# Nanobody variants against the bacterial toxin RelE

The binder covers a largely helical face of the toxin RelE, together with the exposed edge of a neighbouring β-strand. Basic side chains cluster on one part of this surface and acidic ones on another, with tyrosine and leucine residues between them.

Target sequence: MTWTIKYTSTAKVQLRKLDRPVAARILDYMDQRVAILDDPRTLGKALSGNLGGLWRYRVGDCRVICEIQGTSVSILVVKIGNRREVYR

Starting nanobody (VHH): QVQLQESGGGLVQPGGSLRLSCAASGFTGSILLAYWVRQAPGEGREWVSVINWDDGSTYYADSVKGRFTIARDNVKNTLYLLMDSLKSDDTAVYYCAALIEDPRLKEYILHWGQGTQVTVSS

Folding the sequences together gives this model.
Amino acid sequence: MTWTIKYTSTAKVQLRKLDRPVAARILDYMDQRVAILDDPRTLGKALSGNLGGLWRYRVGDCRVICEIQGTSVSILVVKIGNRREVYR
Amino acid sequence: QVQLQESGGGLVQPGGSLRLSCAASGFTGSILLAYWVRQAPGEGREWVSVINWDDGSTYYADSVKGRFTIARDNVKNTLYLLMDSLKSDDTAVYYCAALIEDPRLKEYILHWGQGTQVTVSS
């Protein structure tokens, strides 16, 4: 099973602000490590509180905040940033 | 549907040059970011070079800096990798990737090509 990785307009802006090698690592990680899992929740961690229902992956110093859309077999990246910025 | 098609790979002697192309088609949105990675047999993937599609800014892995040039043709939606001073350890399958807008959902999806083989050997 292969999941479709999608990025919101917010995530697009955040990707553009990152150093290019870091952005490439994030894109590669999501496509080559996460998208190929039968259950994408095998990696990463559930979020709680105001971000409840979302899932977080760690790529180097960055965090990738996602909505896992089981019905459409899609993972929507909603925010990307370092630890201090991404949870705000 | 979106397709990325690489071409231009082949067999070349050390010190030689190649130009890889990656033609993107089947979409109406914009390309945000595009890049090349490579994978040698028995090794993991290595990112090579990335370009921001809108302003043309570029980045290179240390292993290829000064020898490779990434470029794009915004009219043809084509990504290029110009490779000079090739070495045997540049031998790999080279893949292009592009993050492309789906304008109906305002979401961006990463698409990959099928890869093109580059072999540097005497």

All structures and outcomes described here come from computation, and none has been measured. Residues are numbered sequentially along each chain, not by an antibody scheme. Each step makes one mutation in the parent, the best design up to that point, and is compared with it.

## 1. K106W

K106W, in CDR3, is predicted to weaken binding. The lysine hydrogen-bonds to target S9 through the backbone, whereas the tryptophan variant cannot be placed reliably. A bulky ring may disturb the loop that presents this bond. K106 stays.

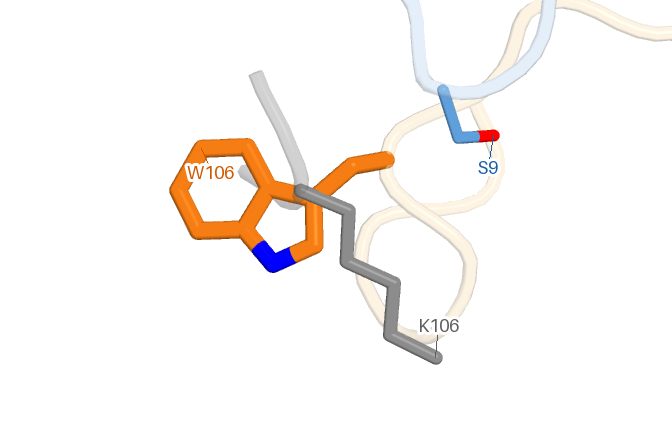
K106W beside target S9, with the old side chain in gray, the new one in orange and the target in blue. These views use one predicted model apiece and draw its polar contacts as dashes; a bond that most other predictions lack is treated as absent in the text.

## 2. L32F

With L32F in CDR1, the design scores above the parent. Both side chains lie against target K12 and R16, and a flat ring plausibly covers their long aliphatic stems more fully. Elsewhere, binder D55 gains a salt bridge to target R16, while binder Y108 loses contact with target T8. F32 is carried forward.

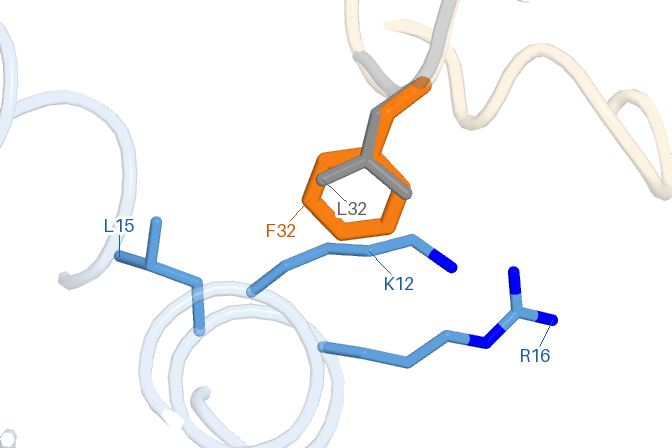
L32F with target K12, L15 and R16.

## 3. L99F

The CDR3 mutation L99F is predicted to destabilize the complex severely. The leucine rests on a hydrophobic patch formed by target Y7 and L27. The variant yields no dependable binding geometry, so this particular parent may be unable to accommodate the ring. The mutation is dropped.

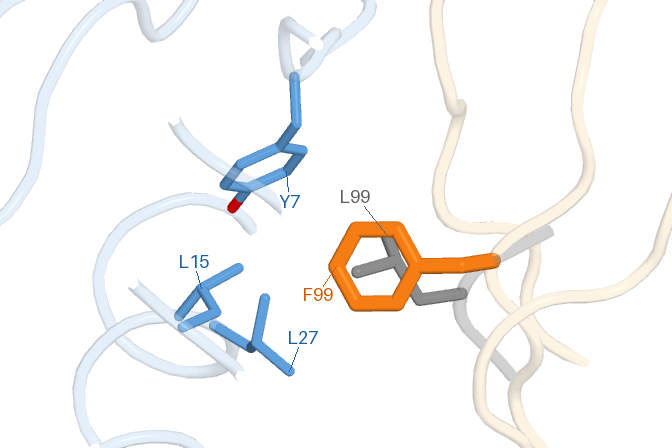
L99F with target Y7, L15 and L27.

## 4. E107D

Shortening a CDR3 side chain with E107D gives a design predicted to bind far worse. The glutamate contacts target K6 and L76 and forms a salt bridge with that lysine, while the variant's placement is uncertain. Aspartate keeps the charge but holds it nearer the backbone and offers less nonpolar surface, which may suit this site poorly. The parent is unchanged.

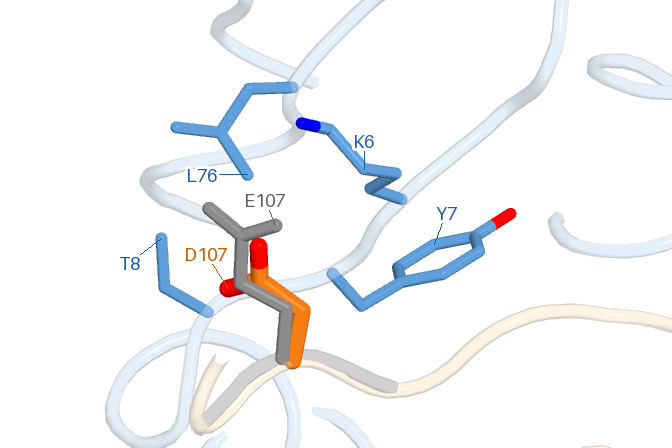
E107D with target K6, Y7, T8 and L76.

## 5. D54F

D54F, in CDR2, scores far below the parent. It removes a salt bridge to target R16, and no reliable complex emerges. Phenylalanine cannot balance the charge of this basic patch, a likely reason for the loss. D54 is kept.

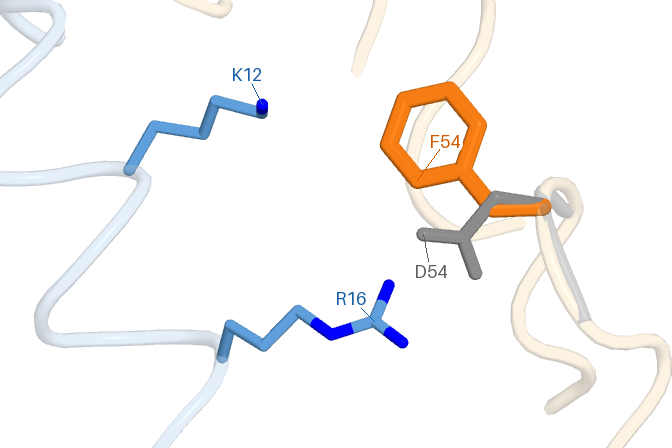
D54F near target K12 and R16, with the variant overlaid on the parent's pose.

## 6. Y108W

In CDR3, Y108W is expected to help. The main-chain hydrogen bond to target Y7 persists, while packing narrows from target Y7, S9 and K12 to K12 alone. The broad indole may be a good partner for that lysine, although the contacts do not themselves explain the gain. W108 joins the parent.

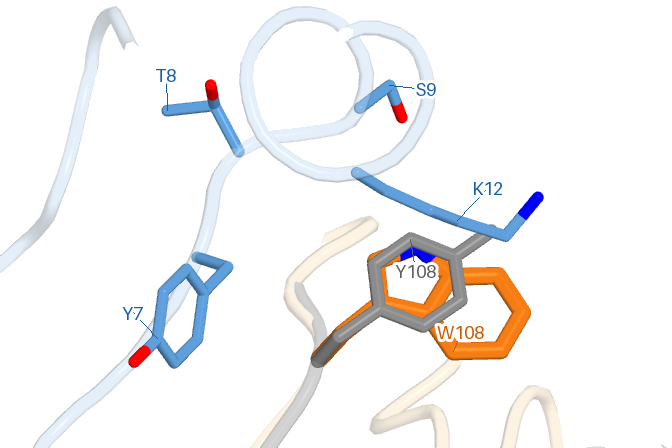
Y108W with target Y7, T8, S9 and K12.

## 7. L99F

Repeated in the parent carrying W108, L99F is predicted to weaken binding sharply. The leucine still meets target Y7 and L27, and the phenylalanine variant again has no trustworthy placement. The change at binder position 108 is evidently not enough to admit the ring, and the mutation is set aside.

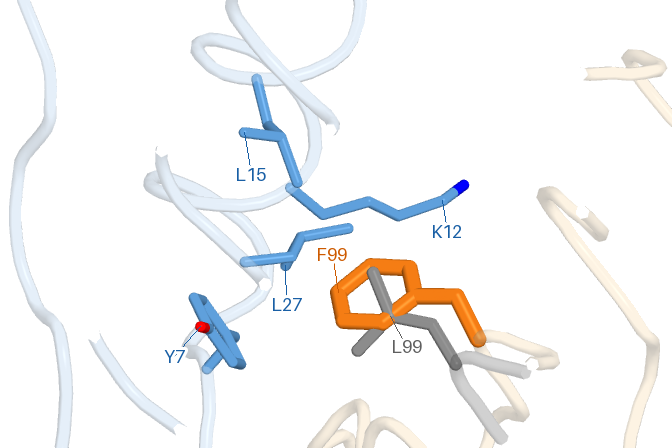
L99F with target Y7, K12, L15 and L27.

## 8. E107V

E107V, in CDR3, is predicted to stabilize the complex. Valine stays against target K6 but gives up the salt bridge and the contact with target L76, so the charge appears dispensable. Because the next binder residue pairs with the target's strand, the preference of β-branched valine for an extended backbone may be what helps. V107 is adopted.

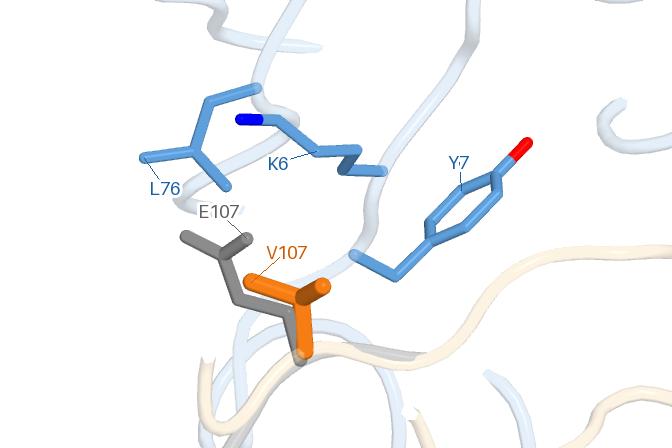
E107V with target K6, Y7 and L76.

## 9. W108F

The CDR3 variant W108F scores about level with the parent. Tryptophan here touches target T8, S9 and K12. Phenylalanine keeps only the K12 contact, along with the backbone bond to target Y7, which suggests that a smaller ring supplies what matters in this parent. W108 remains.

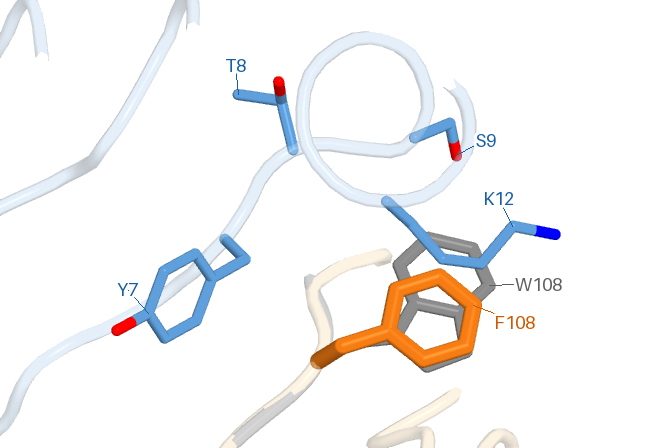
W108F with target Y7, T8, S9 and K12.

## 10. N52S

N52S, in CDR2, leaves predicted binding essentially unchanged. Asparagine leans on target R16, whereas the shorter serine hydrogen-bonds to target R20. One modest arginine contact seems to substitute for another, and the mutation is not taken up.

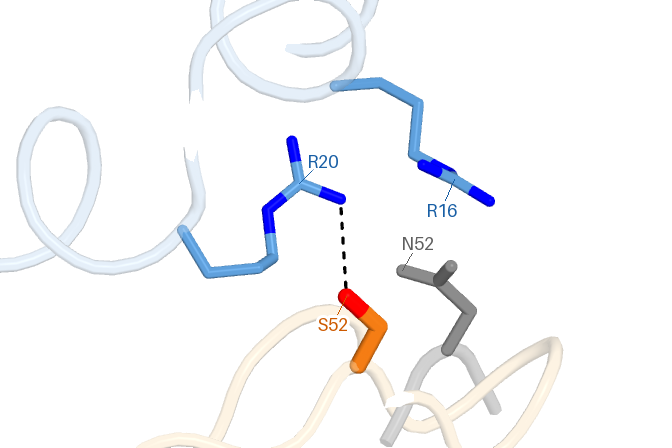
N52S with target R16 and R20.

## 11. I109W

Introducing I109W into CDR3 is expected to hurt considerably. Both residues contact target T4 and K6, and binder Y59 gains a contact with target P21, so the contacts do not account for the loss. A large ring may fit beside the target's strand less well than compact, β-branched isoleucine. I109 stays.

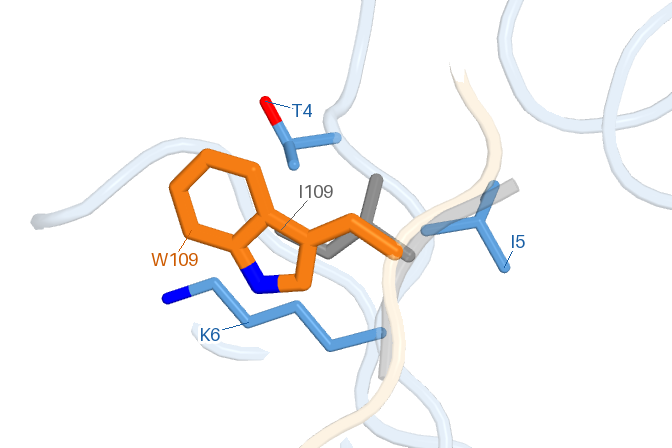
I109W with target T4, I5 and K6.

## 12. Y35R

The CDR1 mutation Y35R is predicted to destabilize the complex. Arginine preserves the contact with target L27 and adds a salt bridge to target D28. However, binder V50 parts from target R20, and binder I109 from target K6. The new ion pair may not repay these losses or the cost of placing a charge beside a leucine. Y35 is retained.

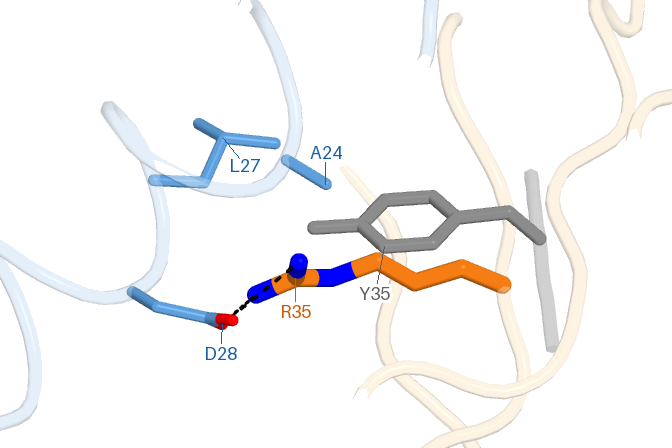
Y35R with target A24, L27 and D28.

## 13. D54E

D54E, in CDR2, is expected neither to help nor to hurt appreciably. The longer acid keeps the salt bridge to target R16 and also reaches target K12, while binder N52 loses touch with target R16. Taken with step 5, this suggests that charge matters more here than length. The parent keeps D54.

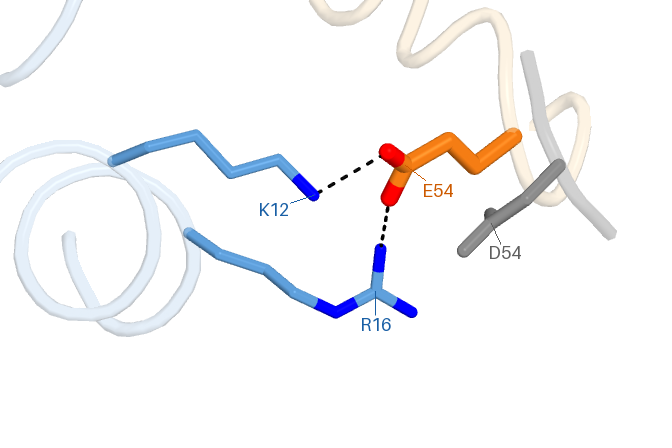
D54E with target K12 and R16.

## 14. W108D

With W108D in CDR3, the nanobody is predicted to bind much worse. Tryptophan covers target T8, S9 and K12 and pairs through its backbone with target Y7, but the variant cannot be positioned with confidence. Even near a lysine, a small acid apparently cannot replace an aromatic surface. W108 is kept.

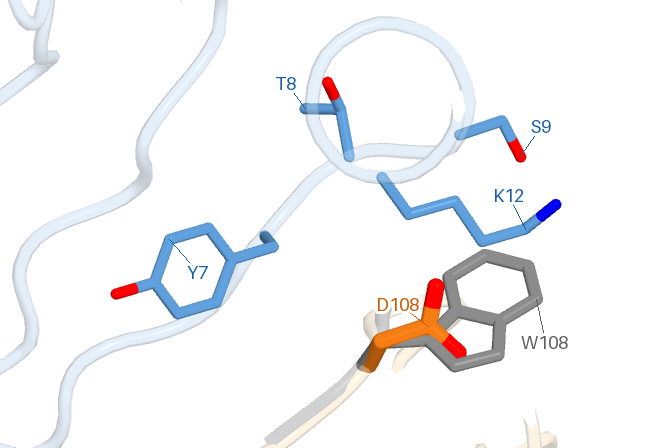
W108D near target Y7, T8, S9 and K12, with the variant overlaid on the parent's pose.

## 15. V107T

V107T, in CDR3, scores below the parent. Both residues touch target K6 and are similar in shape, with a hydroxyl replacing one methyl group. Branching alone therefore seems insufficient, and a nonpolar surface against the lysine's stem probably contributes. V107 stays.

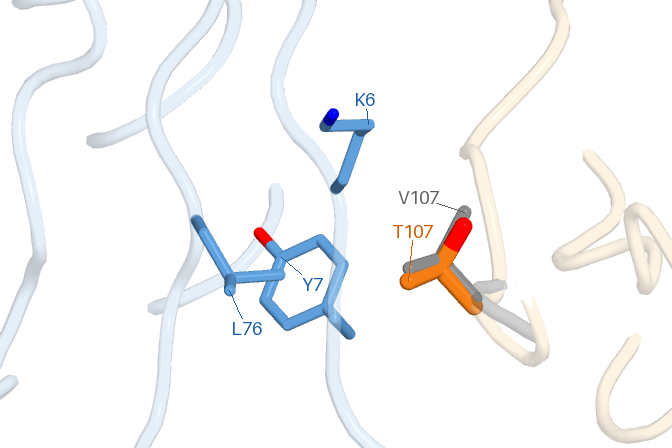
V107T with target K6, Y7 and L76.

## 16. L99F

Made in the parent carrying V107, L99F is predicted to strengthen binding. Leucine here reaches only target Y7, whereas phenylalanine spans target Y7, L15 and L27. Binder framework residue W47 also leaves target P21 for L27 and D28, hydrogen-bonding to the latter. F99 is carried forward.

This parent differs from that of step 7 only by E107V, so the reversal traces to that mutation. Valine may let CDR3 settle so that the ring can fill the hydrophobic patch.

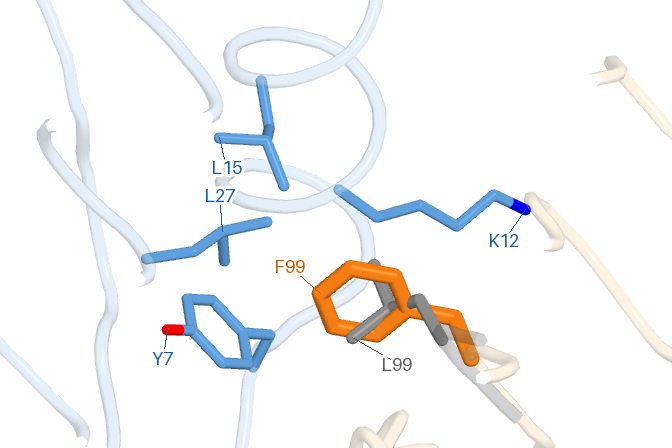
L99F with target Y7, K12, L15 and L27.

## 17. I109Y

The CDR3 variant I109Y scores far below the parent. Tyrosine adds target T4 to the existing K6 contact, and binder F99 reaches target K12. Meanwhile, binder W47 loses its contact with target L27 and its hydrogen bond to target D28. As with tryptophan, aromatic bulk beside the strand may shift the binder unfavorably. I109 remains.

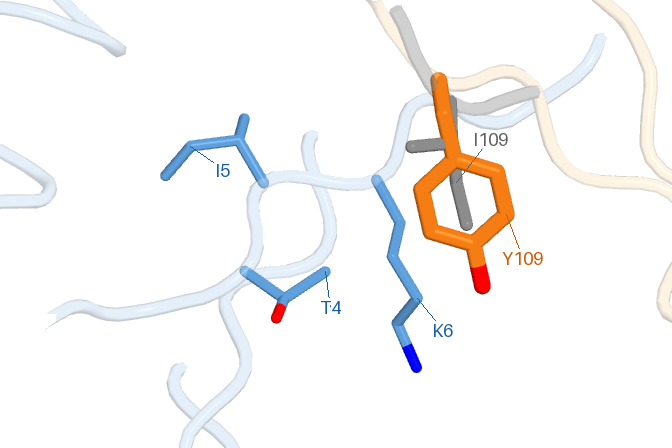
I109Y with target T4, I5 and K6.

## 18. F99W

Enlarging a CDR3 ring with F99W is predicted to weaken binding greatly. Tryptophan retains target Y7, L15 and L27 and adds K12, and binder V107 gains target Y7. Binder W47, however, loses target L27 and D28, including the hydrogen bond. The indole may overfill the patch and displace the framework. F99 is kept.

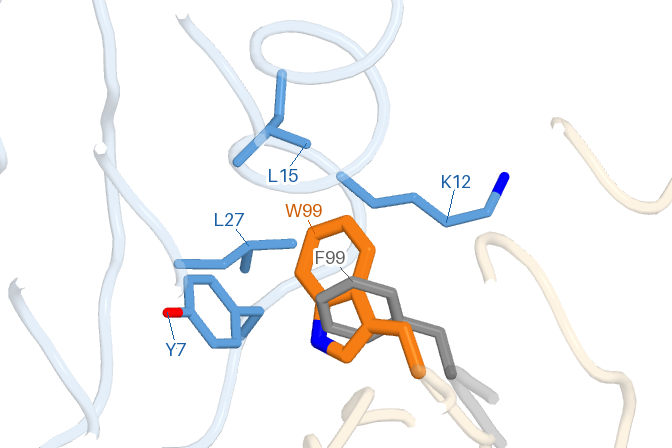
F99W with target Y7, K12, L15 and L27.

## 19. N52G

N52G, in CDR2, is predicted to stabilize the complex. Asparagine only grazes target R16, and glycine is similarly marginal at target R20. The larger changes lie elsewhere: binder F32 gains target L15 and R20, and binder L33 gains target L27, while binder Y35 loses target L27 and binder W47 loses target A24 and L27. Removing the side chain may give CDR1 room to settle against the helices. G52 is adopted.

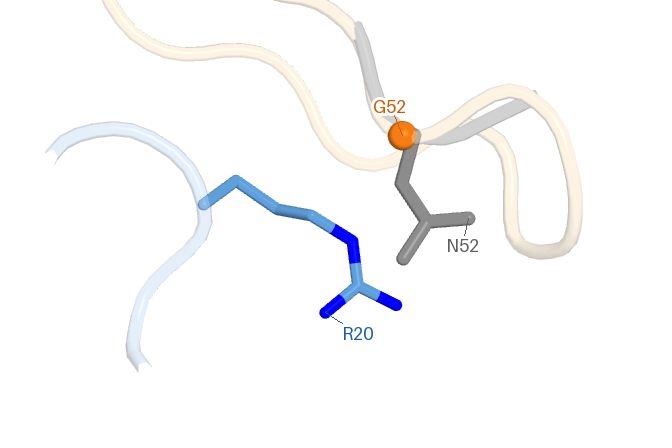
N52G near target R20, with the previous binder overlaid on the new pose.

## The final design

The best design is that of step 19, which combines L32F, N52G, L99F, E107V and Y108W. It scores far above the starting nanobody, and its interface is predicted with confidence.

Final sequence: QVQLQESGGGLVQPGGSLRLSCAASGFTGSIFLAYWVRQAPGEGREWVSVIGWDDGSTYYADSVKGRFTIARDNVKNTLYLLMDSLKSDDTAVYYCAAFIEDPRLKVWILHWGQGTQVTVSS

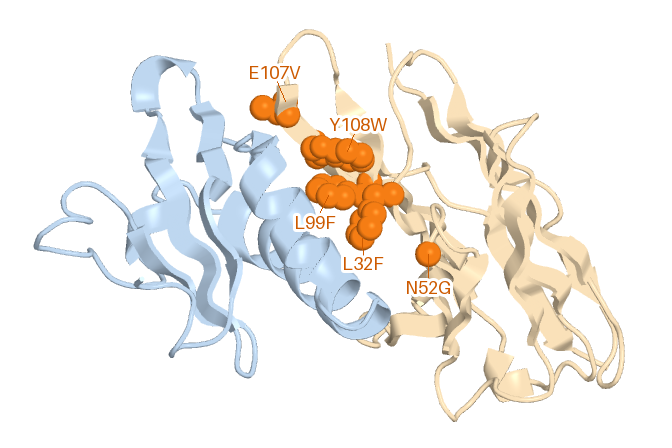
The final complex, with the target in pale blue, the binder in pale orange and the side chains that differ from the start as orange spheres.

## What the predictions favor against RelE

On the helical face, the predictions favor phenylalanine at binder position 32, against target K12, L15, R16 and R20, and at position 99, against target Y7, L15 and L27. The latter helps only once V107 is present, and tryptophan appears too large there. Binder position 54 is best kept acidic, facing the target's basic patch. In the final model, binder D54 and D55 both pair with target R20. Glycine is preferred at position 52, apparently for indirect reasons.

Along the strand, they favor an aromatic residue at binder position 108, with its ring against target K12 and its backbone bonded to target Y7. On either side they prefer compact, nonpolar, branched residues, V107 and I109, which contact target K6. Binder L110 and W112 cover the region around target D31, although neither is varied here.

The changes to avoid are large rings at binder positions 54, 106 and 109, aspartate at 107 or 108, threonine in place of V107, and arginine at 35. An added contact or salt bridge does not reliably improve predicted binding, and the worth of a mutation can depend on the rest of its loop.